The target is a DUF6725 family protein from Bifidobacterium.

Target sequence: MPIPREIPTGARIVARVCEGVDPSDHRMKFRDYVGHVRSWDGHTLEMTRDATANGSRPEQRVTIDVDSIVTIKPVPERPSSRP

Starting nanobody, numbered sequentially along the chain: QVQLVESGGGLVQAGGSLRLSCAVSGRAFRLYAYGWFRQAPGKEREFVAGIFRSNRYPYVADSAKGRFTISRDNAKNSVYLQMDSLKPEDTALYYCAAIYLGIVENFDAEDRYAYWGQGTQVTVSS

Co-folded model of the target and the binder:
């Protein structure tokens, strides 16, 4: 299903977001936002986007309009580093 | 199930304008992206324009860029193709089609569209 009606605050998700059409190959450009939901009201998704693993980008608070969202799916929490 | 009904076709002189409408029945209008395709006599059906979830991400084929505008009205469950500066080579049967949002990657992947209208004829006289 593309977009759930309700998403729990704190859920870890991936939101696939349309960023337009690539003029070179006429394909839709998508970006995946992985992180934790801060709020979802059916129109605006607010989430804390995970930092990159290599540290090149810190966590970011992002606001995403539903009109840009392709799908929202749950993802597992990152595993503990403990054995 | 989604049913699509096109309207707004007709005969128009070159340089004129037409607005095509696609009325989409069914409860799931917002689950789909939409495309317009056309087929001229003796030619393969070709992509004309596509629109994602809202009016934010339209895409128009090169042959119609700058002349055609695709839009959707989610409150009226309708998709539109505004055709300006029409040329005789735009003469064709125009189809509205629906593709599930979860699988859309490009708008010209004709075989991915699950639901098709019966078409509306556009004839542009010189």
């Amino acid at each position: 299903m593309p977009i759930p009606r309700e998403i729990p605050t704190g859920a870890r998700i991936v939101a696939r977001v349309c960023e337009g059409v690539d003029p070179s190959d006429h394909r839709m450009k998508f970006r995946d936002y992985v992180g934790h939901v801060r709020s979802w009201d059916g129109h605006t998704l607010e989430m804390t986007r995970d930092a990159t693993a290599n540290g090149s980008r810190p966590e970011q608070r992002v606001t995403i309009d539903v009109d840009s969202i392709v799908t929202i799916k749950p993802v597992p929490e990152r595993p503990s580093s403990r054995p | 199930q989604v049913q699509l009904v096109e309207s707004g076709g007709g005969l128009v002189q070159a340089g004129g304008s037409l607005r095509l409408s696609c009325a989409v029945s069914g409860r799931a209008f917002r689950l789909y992206a939409y495309g317009w395709f056309r087929q001229a006599p003796g030619k393969e059906r070709e992509f004309v324009a596509g629109i994602f979830r809202s009016n934010r991400y339209p895409y128009v084929a090169d042959s119609a860029k700058g002349r055609f505008t695709i839009s959707r009205d989610n409150a009226k469950n309708s998709v539109y193709l505004q055709m300006d500066s029409l040329k005789p080579e735009d003469t064709a049967l125009y189809y509205c089609a629906a593709i599930y949002l979860g699988i859309v990657e490009n708008f010209d992947a004709e075989d991915r569209y699950a639901y098709w209208g019966q078409g509306t004829q556009v004839t542009v006289s010189s």

Every structure and outcome here comes from computational prediction and an assessment of the modelled interface, with nothing measured.

What happens when the nanobody's CDR2 takes R53→Y and Y57→L? The candidate is predicted to bind more weakly than the starting design, which remains the incumbent. R53 normally hydrogen-bonds to the backbone of target V66, I69 and V70, while Y57 lies against target C18, G20 and S68 and hydrogen-bonds to C18 and S68. Leucine has no hydroxyl and tyrosine lacks arginine's spread of donors, but the candidate cannot be placed reliably, so these explanations are inferences.

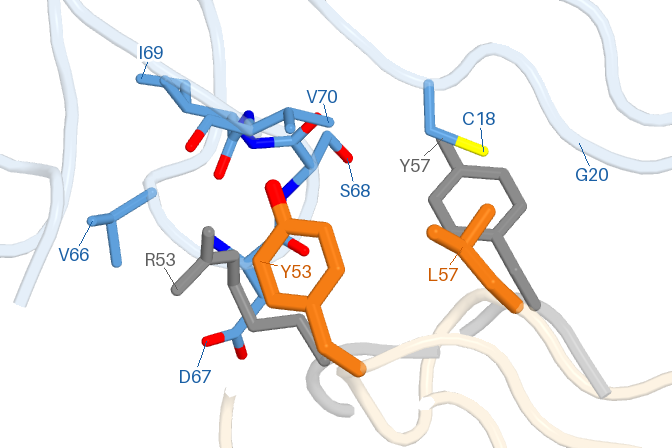
R53→Y and Y57→L near target C18, G20 and V66 to V70, with old side chains gray, new ones orange and target residues blue. Each close-up shows one of several predicted models, with close polar atoms joined by dashes; some don't hold up in repeat predictions, and the text doesn't count them.

How does the starting design respond to R53→K and S54→N in CDR2, with E105→V in CDR3? Computed binding goes down, and the mutations are dropped. Lysine keeps the charge but may not reproduce R53's backbone hydrogen bonds. Asparagine adds bulk where S54 meets target D67, and valine cannot form E105's salt bridge with target R27. With no dependable model of the complex, the causes cannot be separated.

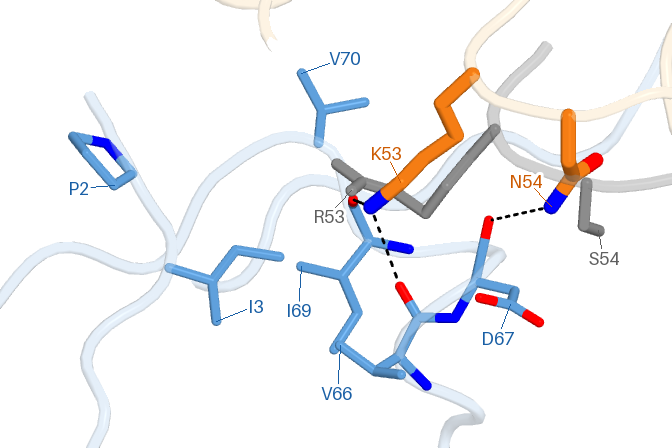
R53→K and S54→N near target I3, V66, D67, I69 and V70.

What about Y59→M in CDR2, with N106→S and D108→S in CDR3? This candidate is predicted to bind better and becomes the incumbent. M59 gives up the tyrosine's hydrogen bond to target H26, but still touches target V21 and H26 and adds P23. S106 stays against target R27 and gains hydrogen bonds to the backbone of D25 and H26. S108 hydrogen-bonds to target H26, where the aspartate had no lasting contact.

Nearby, the nanobody's framework F47 now meets target H26, and its F107 gains contact with V21 and a backbone hydrogen bond to H26. Small polar side chains may let CDR3 settle closer to this patch, though the credit belongs to the mutations jointly.

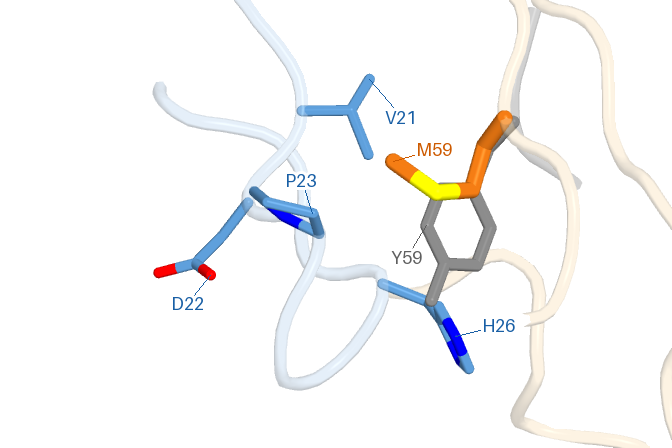
Y59→M beside target V21, D22, P23 and H26.

Where do F52→W and R56→E, both in CDR2, lead? The candidate is predicted to bind much worse than the incumbent and is set aside. F52 nestles among target C18, M28, S68, I69 and V70, where tryptophan may be too large. R56 hydrogen-bonds to target S68, and glutamate would bring negative charge near target D65 and D67. The new arrangement is too uncertain to confirm either idea.

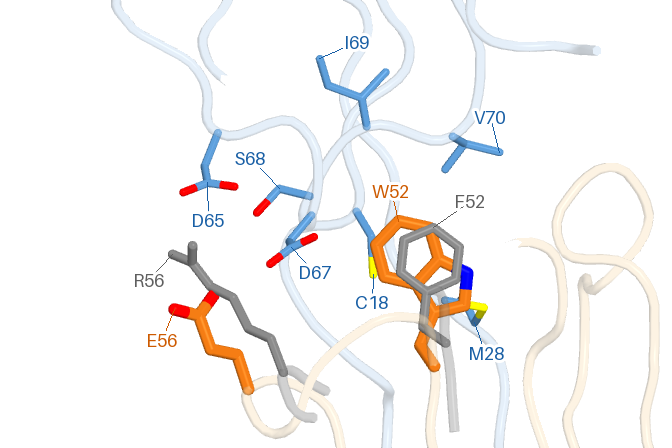
F52→W and R56→E near target C18, M28, D65 and D67 to V70.

What does E105→G do on its own in CDR3? It sends computed binding down, so E105 stays. The glutamate forms a salt bridge with target R27, and its backbone hydrogen-bonds to that of target M28. Glycine removes the charge and may loosen the loop that presents this backbone, although no trustworthy placement emerges to show it.

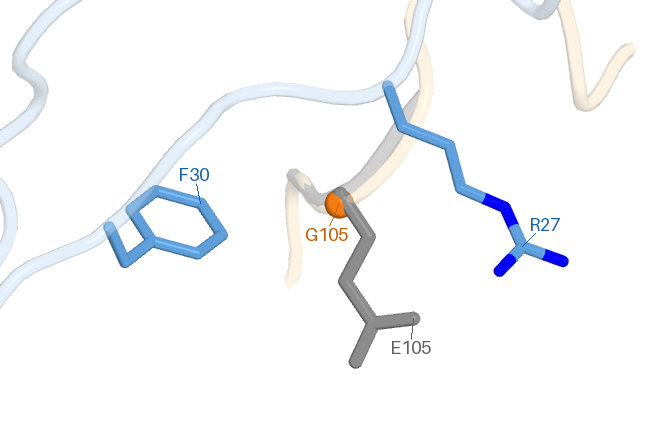
E105→G beside target R27 and F30.

How do Y57→W in CDR2 and G102→D in CDR3 compare with the incumbent? Predicted binding is about the same, and neither is kept. W57 covers target C18, E19, G20 and S68 as the tyrosine does, but without its hydrogen bonds. D102, like the glycine, only grazes the target around T71, and the nanobody's F52 loses touch with target I69. A broad aromatic face may be much of what position 57 needs, though the two mutations could offset each other.

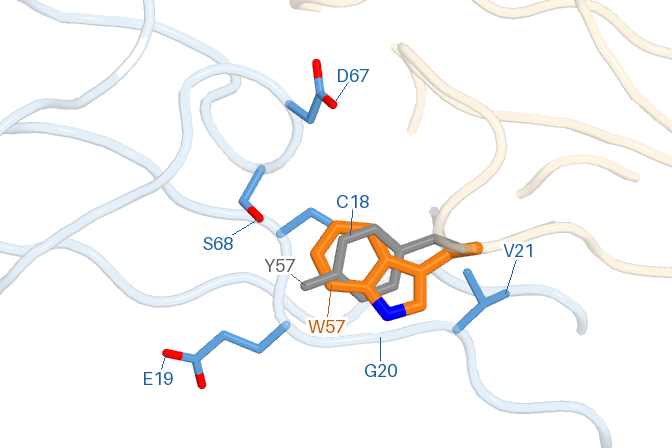
Y57→W beside target C18 to V21, D67 and S68.

And L31→D in CDR1, together with F107→Y in CDR3? The pair is predicted to bind more tightly and is carried forward. D31 keeps the leucine's contact with target P2 but not with M1. Y107 does what the phenylalanine did, resting on target V21 and M28 with a backbone hydrogen bond to H26. Elsewhere, the nanobody's R56 gains contact with target D67 and its Y57 with target V21. That suggests a subtle reseating of CDR2, which cannot be assigned to either mutation.

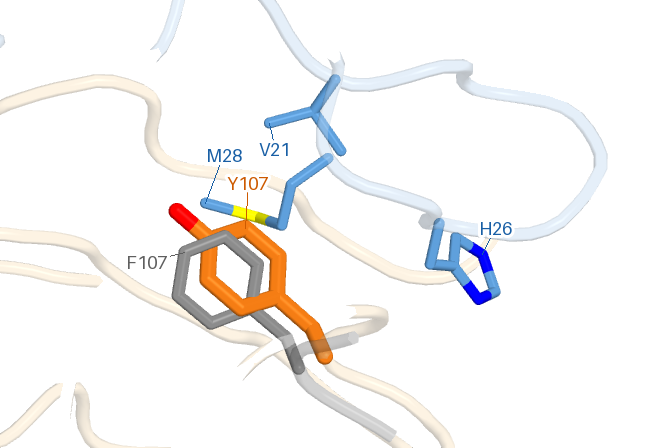
F107→Y beside target V21, H26 and M28.

What if those same positions take D31→V and Y107→W? Computed binding goes down sharply, and the incumbent stands. Valine removes the charge beside target P2, and tryptophan puts a larger ring where Y107 meets target V21 and M28. Crowding is plausible, but this complex is too poorly defined to tell.

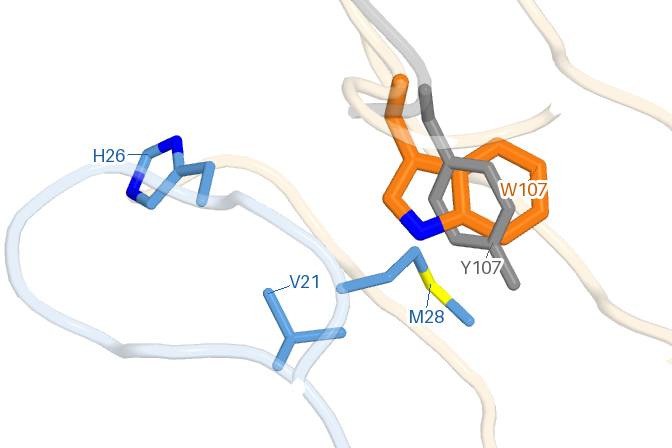
Y107→W beside target V21, H26 and M28.

What is the effect of adding a hydroxyl in CDR2 through F52→Y? The candidate is predicted to bind worse, so phenylalanine remains. Y52 gains hydrogen bonds to the backbone of target I69 and V70 and still touches M28 and V70, but it loses F52's contacts with target C18, D67 and S68. Satisfying the hydroxyl may pull the ring out of its seat. New hydrogen bonds need not repay a loss of close fit.

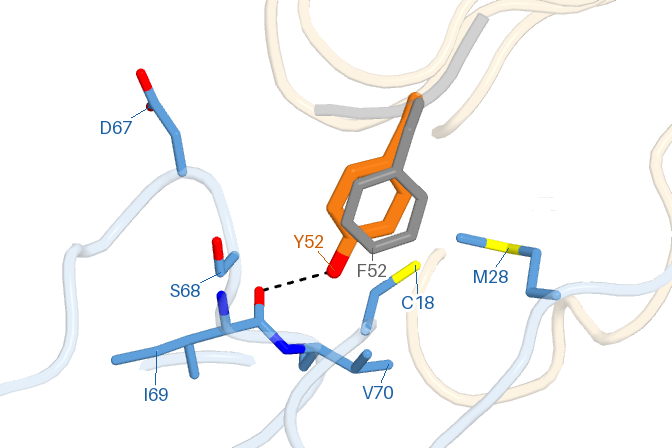
F52→Y among target C18, M28 and D67 to V70.

How does the incumbent fare with Y57→T and M59→F in CDR2, plus S108→T in CDR3? It is predicted to bind far more weakly, and all three are discarded. Threonine is probably too short to cover target C18 through V21 as Y57 does. The other mutations put a rigid ring and an extra methyl where M59 and S108 meet target H26. No convincing complex is found, leaving each one's share unknown.

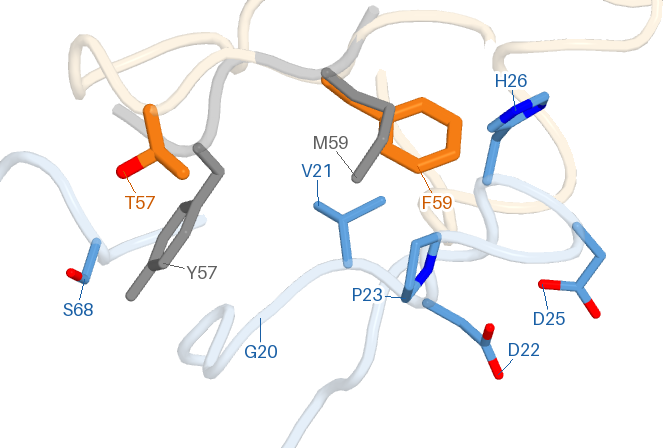
Y57→T and M59→F, with the variant overlaid on the earlier design's pose, near target G20 to P23, D25, H26 and S68.

What comes of G102→T alone in CDR3? Computed binding goes up, making this the new incumbent. The glycine just brushes target V70, and the threonine just brushes V70 and T71, so the contacts do little to explain the gain. One possibility is that threonine restricts the loop to a useful shape.

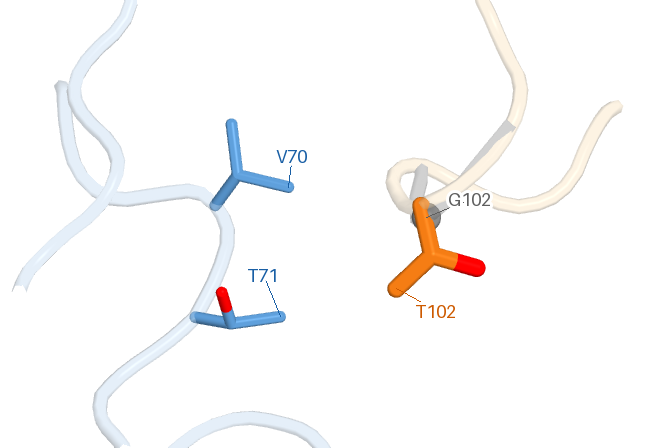
G102→T near target V70 and T71.

How about the single CDR2 mutation Y57→I? The candidate is predicted to bind much more weakly and is not retained. Y57 spans target C18 through V21 and S68, hydrogen-bonding to S68 and the C18 backbone. Isoleucine offers neither a ring nor a hydroxyl, and its complex cannot be modelled with assurance. Since the tryptophan candidate holds level without those hydrogen bonds, the flat ring seems the likelier requirement.

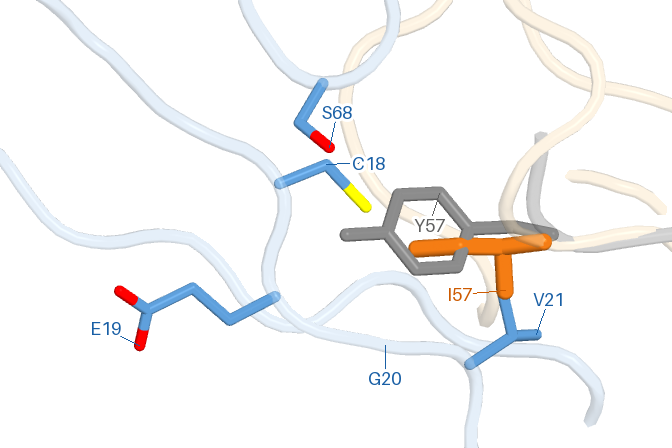
Y57→I, with the variant overlaid on the earlier design's pose, beside target C18 to V21 and S68.

What follows from R56→K and Y57→K in CDR2, with Y107→L in CDR3? Computed binding falls steeply, and the incumbent is unchanged. R56 by now forms a salt bridge with target D65, touches D67 and hydrogen-bonds to S68, a network lysine may struggle to span. The other mutations remove the rings that flank target V21. That fits a need for aromatics, though the candidate's position on the target is unresolved.

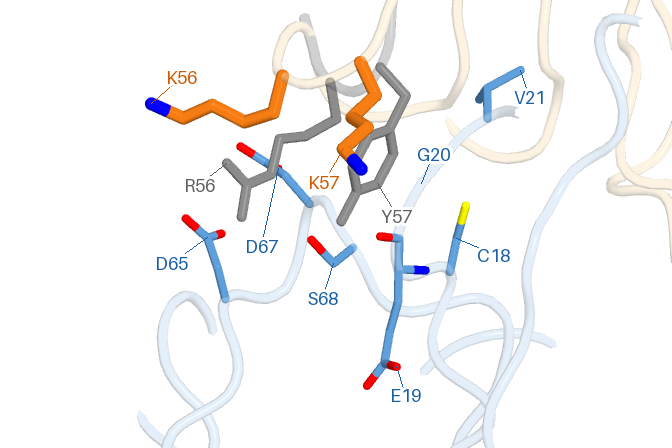
Y57→K and R56→K, with the variant overlaid on the earlier design's pose, near target C18 to V21, D65, D67 and S68.

What does Y107→A do by itself in CDR3? This candidate is predicted to bind far worse, so tyrosine stays. A107 keeps the backbone hydrogen bond to target H26 but no longer reaches target V21 or M28. CDR2 also suffers: F52 loses contact with target S68, and both S54's hydrogen bond and R56's contact with target D67 disappear. The ring appears to cover a hydrophobic patch while steadying the wider interface.

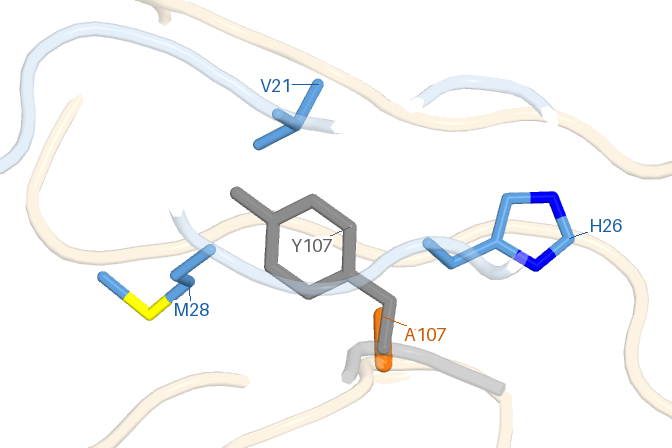
Y107→A beside target V21, H26 and M28.

How do L101→R and Y107→F, both in CDR3, turn out? Computed binding goes down a long way, and neither is adopted. L101 lightly touches target V70, a nonpolar neighbour that may suit a long, charged arginine poorly. Phenylalanine makes the same contacts as Y107 in earlier incumbents, which casts suspicion on the arginine. Still, the mutations come together and the modelled placement is unreliable.

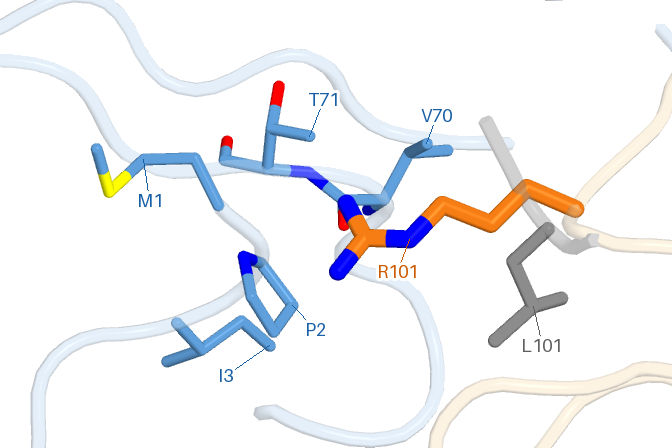
L101→R, with the variant overlaid on the earlier design's pose, near target M1, P2, I3, V70 and T71.

What results from R30→K in CDR1 and L101→I in CDR3? The candidate is predicted to bind more tightly and takes over as incumbent. Neither residue at position 30 holds a steady contact. I101 sits firmly against target V70, which the leucine only skimmed, while the nanobody's F52 loses its own contact with V70. Isoleucine's branching may fit this nonpolar spot better, but its effect is not isolated.

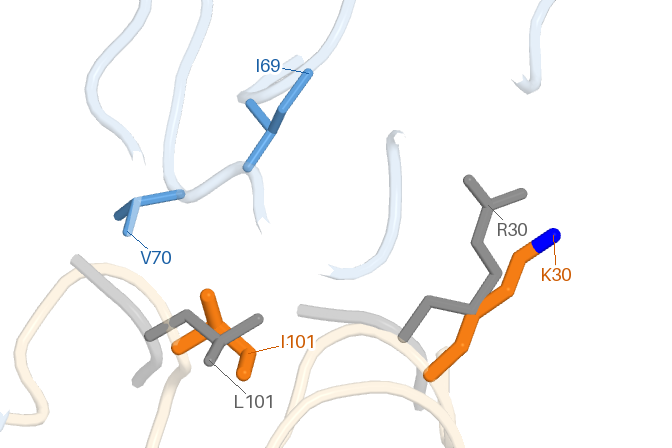
L101→I and R30→K, shown with target I69 and V70.

What difference does E110→A make in CDR3? Predicted binding is essentially unchanged, and the incumbent keeps E110. Neither side chain has a persistent contact with the target, which probably explains why removing this charge matters so little.

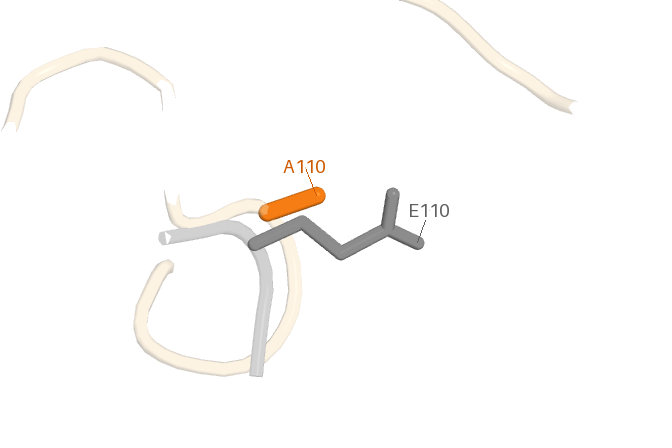
E110→A, with no target residue near enough to be drawn.

How does CDR2 respond to F52→L and R53→F? The candidate is predicted to bind much worse, and both mutations are dropped. L52 keeps target C18 and M28 but loses S68. F53 lies along target D67 through V70, yet cannot make the arginine's hydrogen bonds to the I69 and V70 backbone.

The nanobody's V104 gains contact with target M28, but S54 loses its hydrogen bond to target D67, and Y57 and T102 part from target V21 and P2, respectively. Added nonpolar contact seems a poor substitute for the lost polar anchoring, though either mutation could contribute.

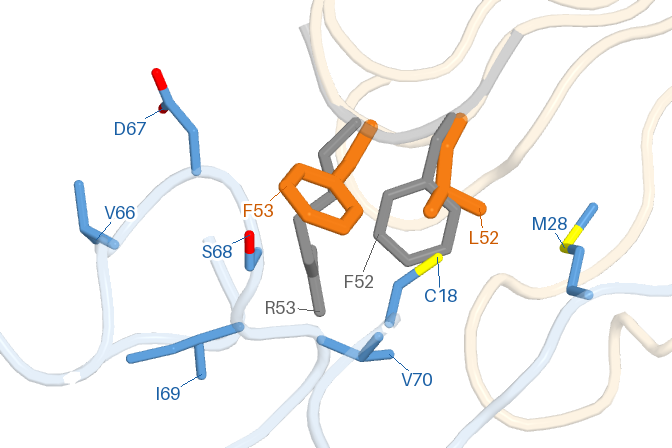
R53→F and F52→L, with the old binder overlaid on the new pose, near target C18, M28 and V66 to V70.

The best design overall carries R30→K, L31→D, Y59→M, L101→I, G102→T, N106→S, F107→Y and D108→S. It is predicted to bind far better than the start, with moderate confidence in its modelled interface.

Final sequence: QVQLVESGGGLVQAGGSLRLSCAVSGRAFKDYAYGWFRQAPGKEREFVAGIFRSNRYPMVADSAKGRFTISRDNAKNSVYLQMDSLKPEDTALYYCAAIYITIVESYSAEDRYAYWGQGTQVTVSS

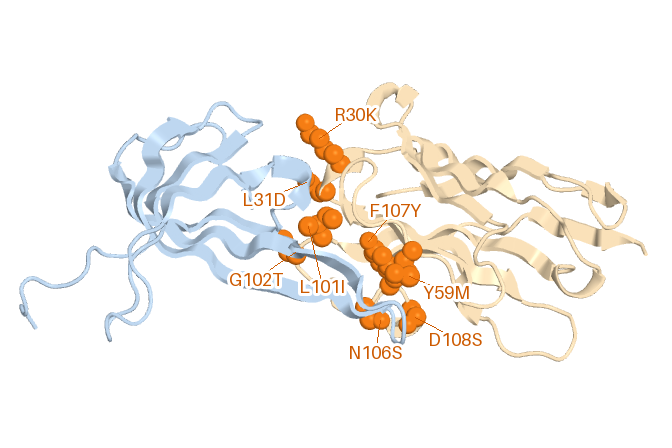
The whole final complex, with the target pale blue, the binder pale orange and side chains that differ from the start as orange spheres.

Against this target, the predictions favor an interface carried by CDR2 and CDR3, with three aromatic side chains: F52 against target C18 and M28, Y57 along target C18 through V21, and Y107 over target V21 and M28. Around target D65 through V70, they favor keeping polar partners: R53 for the backbone, S54 for D67, and R56 for D65 and S68. Support for these comes only from combined mutations.

Around target H26, the preferred combination is a flexible M59 with small, hydrogen-bonding serines at 106 and 108. Nonpolar I101 against target V70 and threonine at 102 also feature. E105 is worth keeping for its backbone pairing with target M28, although its salt bridge is absent from the final model.

The clearest things to avoid, each lowering predicted binding on its own, are a hydroxyl on the ring at 52, isoleucine at 57, alanine at 107 and glycine at 105. Tryptophan at 52 or 107, glutamate at 56 and arginine at 101 are also suspect, but appear only alongside other mutations.